Nanobody mutations at a mixed polar and aromatic site on MltG

The site on the endolytic transglycosylase MltG, from an Actinomycetes bacterium, places aromatic and aliphatic side chains among charges of both signs. A binder must cover the nonpolar surface while finding partners for any polar groups it takes away from water. All structures and binding changes described here are computational predictions, not observations.

Target sequence, possibly a single domain: MLVIASMVEKEAIAPDERPKIAAVIYNRLHARMPLGIDATIRYALNVPGTQPLHQSQLANPTPYNTRLHAGLPPGPIANPGLASIQAAAHPAHVDYLYFVRKPDKVHHFFTASFAAFQAYASSHGF

Starting nanobody (VHH): QVQLQESGGGLVQAGGSLRLSCAASGSLFRNNAMGWYRQAPGKQRELVAAIKSSGTASYANSVKGRFTISRDNAANTVYLQMNSLKPEDTAVYYCNVFEQVSINTVRQYWGQGTQVTVSS

Here is the predicted structure of the unmutated complex.
Amino acid sequence: MLVIASMVEKEAIAPDERPKIAAVIYNRLHARMPLGIDATIRYALNVPGTQPLHQSQLANPTPYNTRLHAGLPPGPIANPGLASIQAAAHPAHVDYLYFVRKPDKVHHFFTASFAAFQAYASSHGF
Amino acid sequence: QVQLQESGGGLVQAGGSLRLSCAASGSLFRNNAMGWYRQAPGKQRELVAAIKSSGTASYANSVKGRFTISRDNAANTVYLQMNSLKPEDTAVYYCNVFEQVSINTVRQYWGQGTQVTVSS
């Protein structure tokens, strides 16, 4: 619970999206998909959020690297607020597996379909 | 840095076939989705076919049953077999690597494109 809440805390921008982000995390865990949450790498390597991650950092074999290891990181990566704890306890009832930040840099496009995900990314200059 | 090299384009009569190839450099090929997009003059670039690293393929409705995407991970190459070609398929075809960098961030790499022209 707290590990997931800490990842929701680091990933959420818009307050109303926390339950959907929690749902993606749970759905990826159930599907045995890597989480791919860069914040877990930043935590392990003490890299500020204002700095880009280099390829060597993205490839670092730390157990926190959710790009390389399926499942949860070994522990929480932040002190989650109440809203993130609530979202982790009560995820949205959706089947989403993918999300990407919209051009407004606040909200995300969510989908269960890889094809829809690719189409959205391509049409929005990703 | 990923580099993508398309080949196999050209001029073909309607009803004919072409096979496009795209060789990728770099280690990112094996872990990422590959795809083919096309852009006709004055139109937006559109997804034609995509294939996950697992081999799972998807297609635009306009090409289902006529086009087949495949990948050879040992050769770092993706293919598009195009059968029953129509003049409407005329476009520049682009190879693409679709990298999900993180749970909320994607990056795409594009080739230079190869022209496919289907005459009536």

Each chain is numbered sequentially, with no antibody numbering scheme. Mutations are in the binder, and each candidate derives from the current lead, initially the starting design, which has no reliable modelled pose.

1. Modelling N to S at position 104, in CDR3, suggests unchanged binding. Neither version settles into a dependable pose, so no contacts can be assigned, and the starting design stays.

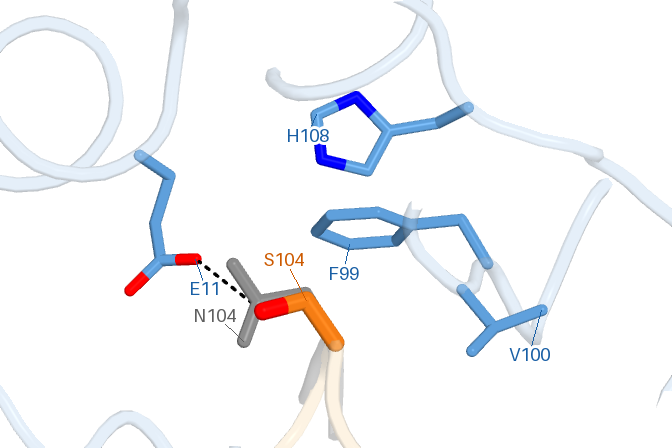
N to S at position 104 near target E11 and F99, with the old side chain gray, the new one orange and target residues blue. Only one of the repeated predictions is pictured each time, with dashes for its possible hydrogen bonds; the text counts only contacts that most of the models share.

2. With Q to N at position 100, also in CDR3, predicted affinity is about the same. Shortening the amide leaves the binder's placement uncertain, and the mutation is not kept.

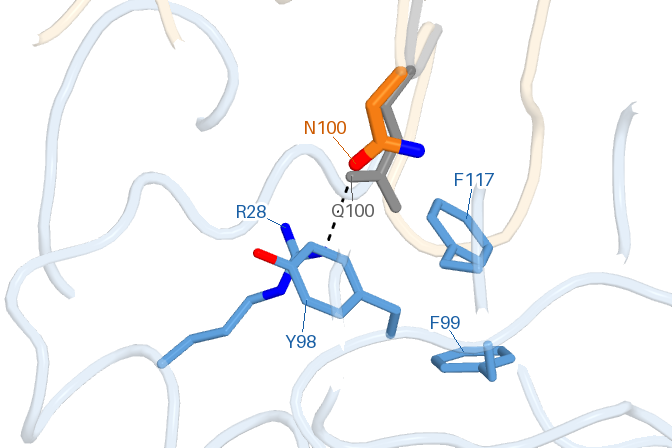
Q to N at position 100, with target R28, Y98 and F117.

3. Versus the current lead, the candidate with F to L at position 98 and V to K at position 106 is probably the weaker binder. CDR3 loses an aromatic ring and gains a charge, but without a credible pose neither can be blamed. Both are dropped.

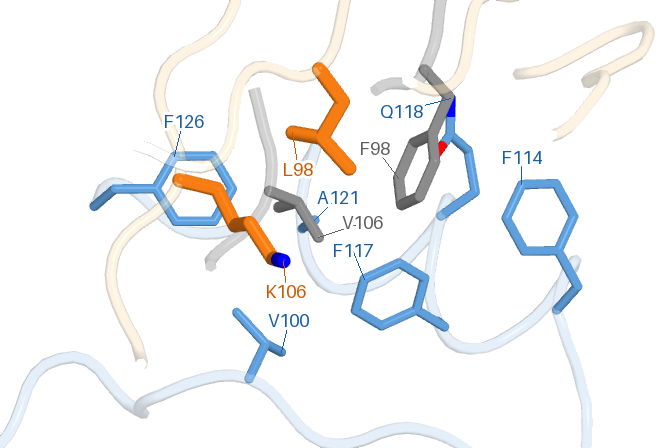
F to L at position 98 and V to K at position 106, with target F114, F117 and F126.

4. Combining Q to E at position 100 with N to S at position 104 gives a stronger predicted binder and a new lead. A defined pose emerges: E100 forms a salt bridge with target R28 and rests against target F117. S104 hydrogen-bonds to target E11, touches target F99 and pairs its backbone with that of target R101. Since serine alone made little difference, the acid appears necessary for the gain, though it may need the serine too.

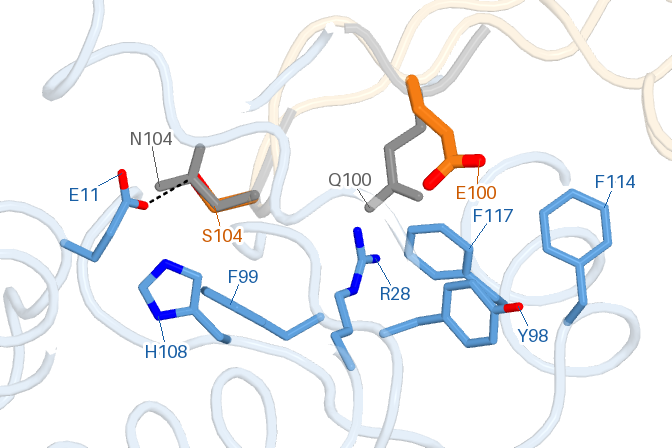
Q to E at position 100 and N to S at position 104, with target E11, R28, F99 and F117.

5. Modelling S to R at position 58, in CDR2, suggests similar binding. Serine only grazes target A115, whereas arginine lies against it and hydrogen-bonds to target Q118. Binder I103 also reaches target V24, but binder Y37 and Q108 lose contact with target S122 and A121, respectively. These changes may cancel, and the lead stands.

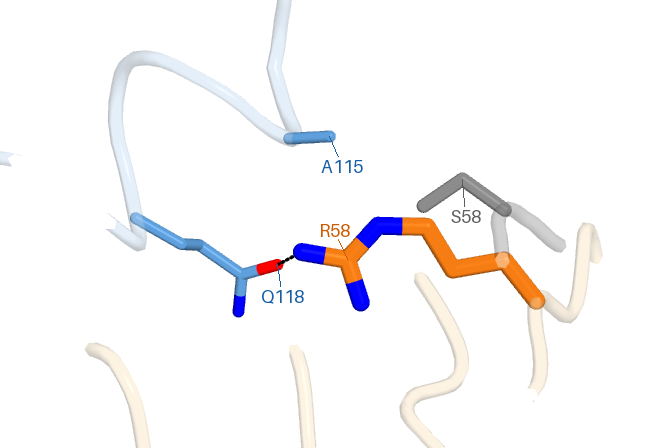
S to R at position 58, with target A115 and Q118.

6. With E to D at position 100, predicted affinity improves greatly, giving a new lead. The pose shifts, and the shorter acid lies against target F114 instead of R28 and F117. Binder E99 gains a salt bridge with target R67, while binder V101 meets target P34 and moves its backbone hydrogen bond from target R67 to R28. The benefit plausibly comes from this reseating of the loop, despite some losses at target A121 and S122.

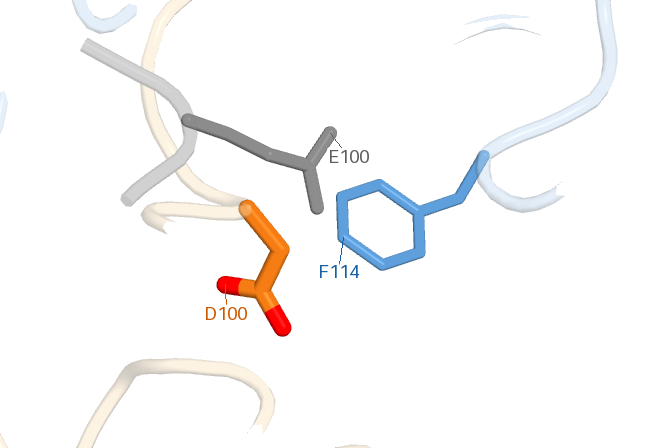
E to D at position 100, with target F114 and the old binder laid onto the new pose.

7. Versus the current lead, the candidate with S to F at position 104 is probably a far weaker binder. No reliable pose remains, and serine stays. Phenylalanine cannot reproduce the hydroxyl's hydrogen bond to target E11 and may be too large to fit beside target F99.

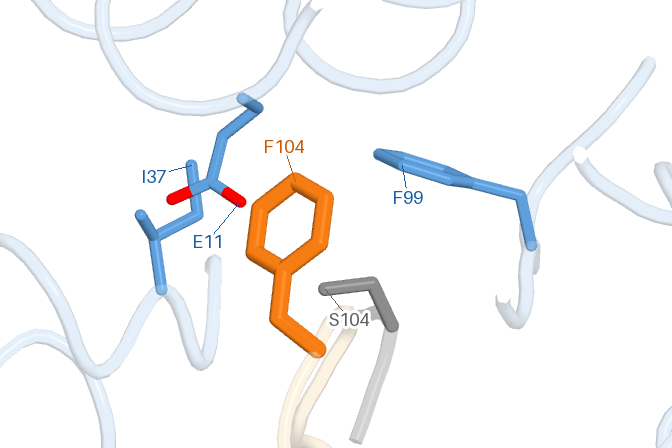
S to F at position 104, with target E11, I37 and F99.

8. Combining L to S at position 28, in CDR1, with V to Q at position 101 gives a weaker predicted binder. Residue 28 loses its contact with target Q55. Q101 keeps the backbone hydrogen bond to target R28 but gives up valine's packing against target P34 and R67. Either loss of nonpolar contact could be responsible, and neither mutation is retained.

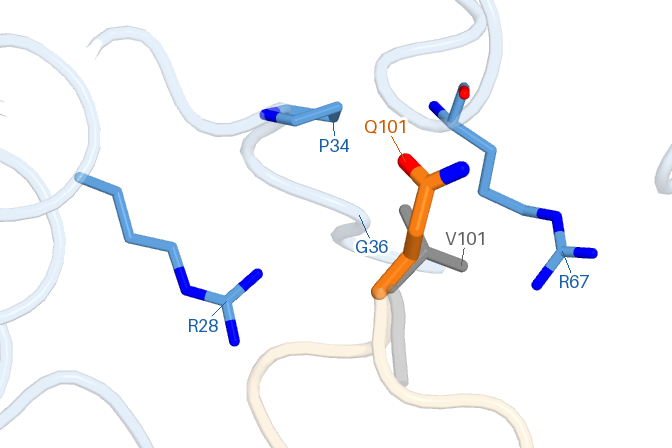
V to Q at position 101, with target R28, P34 and R67.

9. Modelling V to P at position 106 suggests poorer binding, so the lead is unchanged. Proline still meets target F117 and F126 but exchanges target A121 for V100. Binder T105 and R107 lose their hydrogen bond and salt bridge to target D38, and binder A33 leaves target F114. New hydrogen bonds to target L53 and S122 apparently do not compensate in this background.

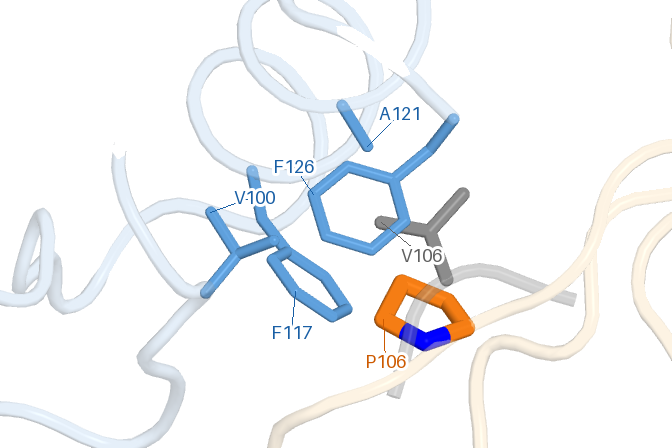
V to P at position 106, with target V100, F117, A121 and F126.

10. With F to W at position 98 and V to E at position 101, predicted affinity falls sharply. The pose becomes uncertain, and both mutations are discarded. Tryptophan may overfill the space F98 occupies against target F114, F117, Q118 and A121, or glutamate may be poorly solvated beside target P34. The two effects cannot be separated.

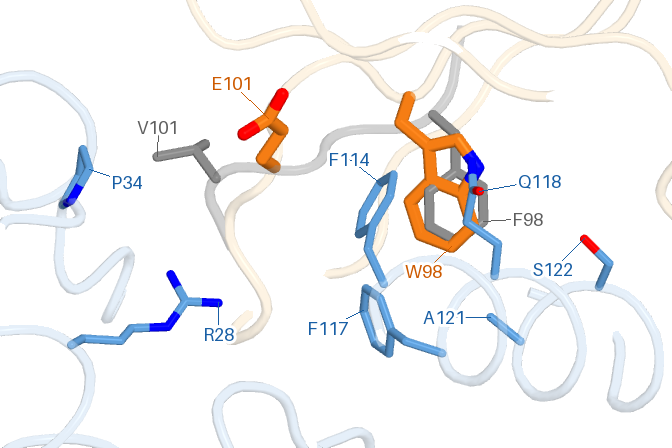
F to W at position 98 and V to E at position 101, with target P34, F114 and F117.

11. Versus the current lead, the candidate with V to Y at position 101 is probably the weaker binder, and valine stays. Tyrosine preserves the contacts with target R28, P34 and R67 and adds a hydrogen bond to R67, so the contacts do not explain the decline. A preference for a compact nonpolar residue would fit all the replacements tried here.

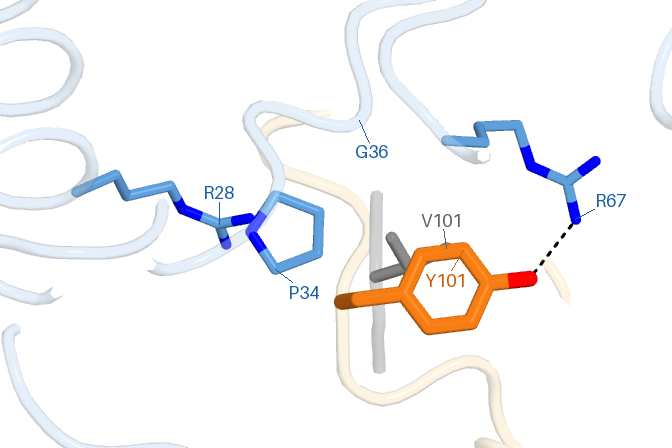
V to Y at position 101, with target R28, P34 and R67.

12. R to S at position 30, in CDR1, gives a stronger predicted binder and a new lead. Neither residue touches the target consistently. Binder D100 gains a hydrogen bond to target Y98 while binder V101 leaves target P34, so the effect seems indirect and its cause is unclear.

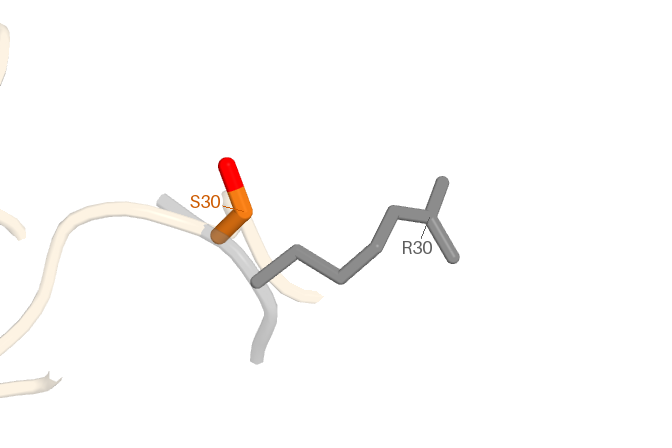
R to S at position 30, with no target residue close enough to be drawn.

13. Modelling N to M at position 96 with Q to R at position 108 suggests much poorer binding. No dependable pose survives, and both are dropped. In the lead, N96 merely brushes target Q118, while Q108 hydrogen-bonds to the backbone of target F126. Disturbing that bond could matter, as could altering the base of CDR3.

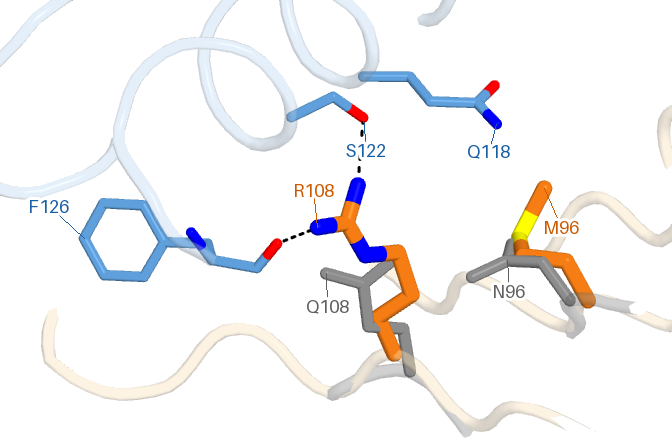
N to M at position 96 and Q to R at position 108, with target Q118, S122 and F126.

14. With N to Y at position 96, F to K at position 98, S to Y at position 104 and V to F at position 106, predicted affinity drops steeply. The placement is again unresolved, and the lead stands. Lysine replaces a ring that fits against the target's aromatic helix, while bulky rings replace smaller residues. No single cause is isolated, although the result echoes that of F104.

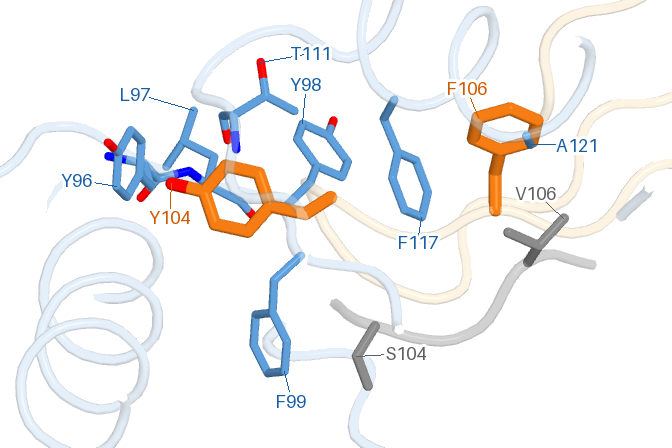
S to Y at position 104 and V to F at position 106, laid onto the earlier pose with target F99, F117 and A121.

15. Versus the current lead, the candidate with A to S at position 33, S to N at position 58, D to E at position 100 and V to P at position 106 is probably the stronger binder. All are carried forward. In CDR1, S33 stays against target F114 and adds a hydrogen bond to target Q118, while N58 makes no lasting contact. E100 touches target F114 but loses the bond to target Y98. P106 again trades target A121 for V100, and binder Q108 gains contacts with target S122 and F126. E100 and P106 each fared worse than the alternative earlier, so their value may depend on context.

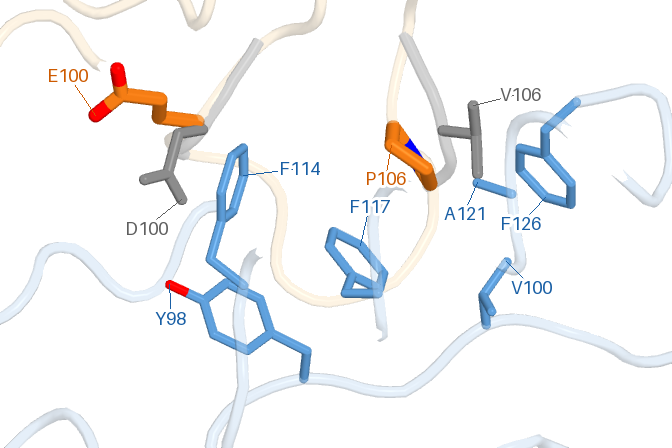
D to E at position 100 and V to P at position 106, with target Y98, V100, F114, F117 and F126.

16. S to A at position 33 gives a weaker predicted binder, so serine stays. Alanine still touches target F114 but cannot hydrogen-bond to target Q118. This reversion isolates the hydroxyl and suggests that it contributes to the preceding gain.

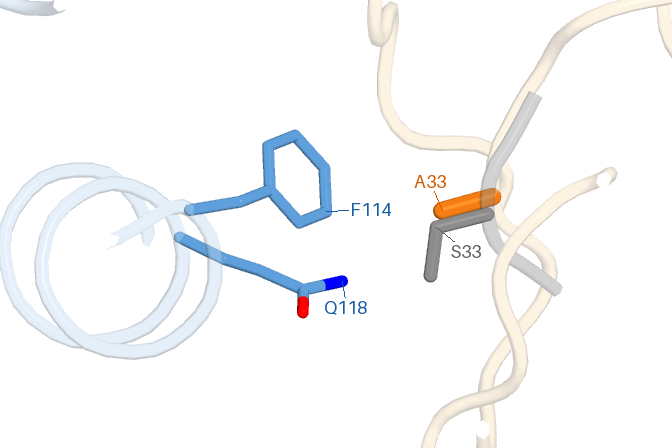
S to A at position 33, with target F114 and Q118.

17. Modelling K to R at position 52, in CDR2, suggests essentially unchanged binding. Both long, basic side chains lie against target F114, and added packing between binder T105 and target D38 brings no evident benefit. Lysine is retained.

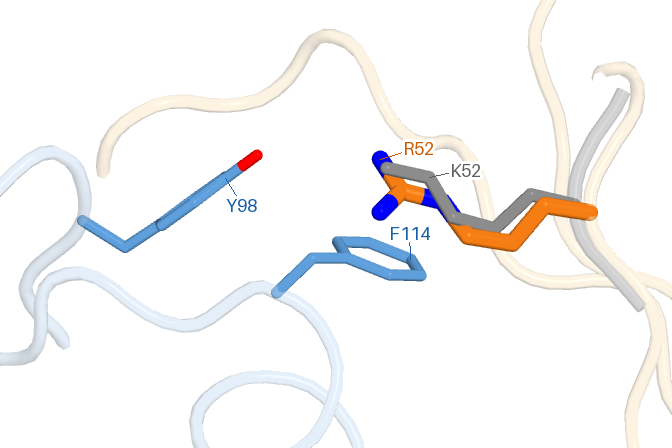
K to R at position 52, with target Y98 and F114.

Candidate 15 is the best overall, with a confidently modelled interface and far better predicted binding than the start. It carries S30, S33, N58, E100, S104 and P106.

Final sequence: QVQLQESGGGLVQAGGSLRLSCAASGSLFSNNSMGWYRQAPGKQRELVAAIKSSGTANYANSVKGRFTISRDNAANTVYLQMNSLKPEDTAVYYCNVFEEVSISTPRQYWGQGTQVTVSS

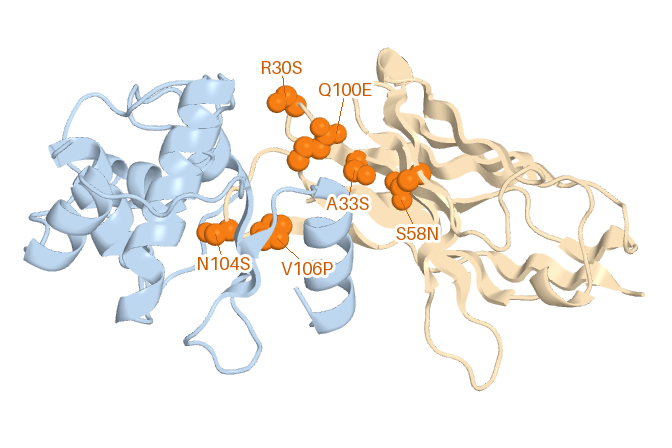
The final complex, with the target pale blue, the binder pale orange and side chains that differ from the start as orange spheres.

The predictions favor an interface carried by CDR3. Binder F98 and P106 cover the nonpolar surface around target F114, F117 and F126. Binder I103, never mutated, sits among target V24, I37 and F99 and forms backbone hydrogen bonds with target G36 and F99. Position 101 appears to want a compact nonpolar side chain beside target P34.

Around this core, the predictions favor small hydroxyl residues, with binder S104 facing target E11 and binder S33 facing target Q118. Binder E99 pairs with target R67, binder T105 and R107 engage target D38, and binder Q108 bonds to target S122 and F126. An acid suits position 100, although its best length may depend on the rest of the binder.

The predictions argue against an aromatic ring at position 104, tyrosine at 101 and loss of the hydroxyl at 33. Replacing F98 or Q108 also looks risky, though these changes come only in combinations. An added hydrogen bond does not by itself ensure better predicted binding, so each is best judged alongside the fit of the whole loop.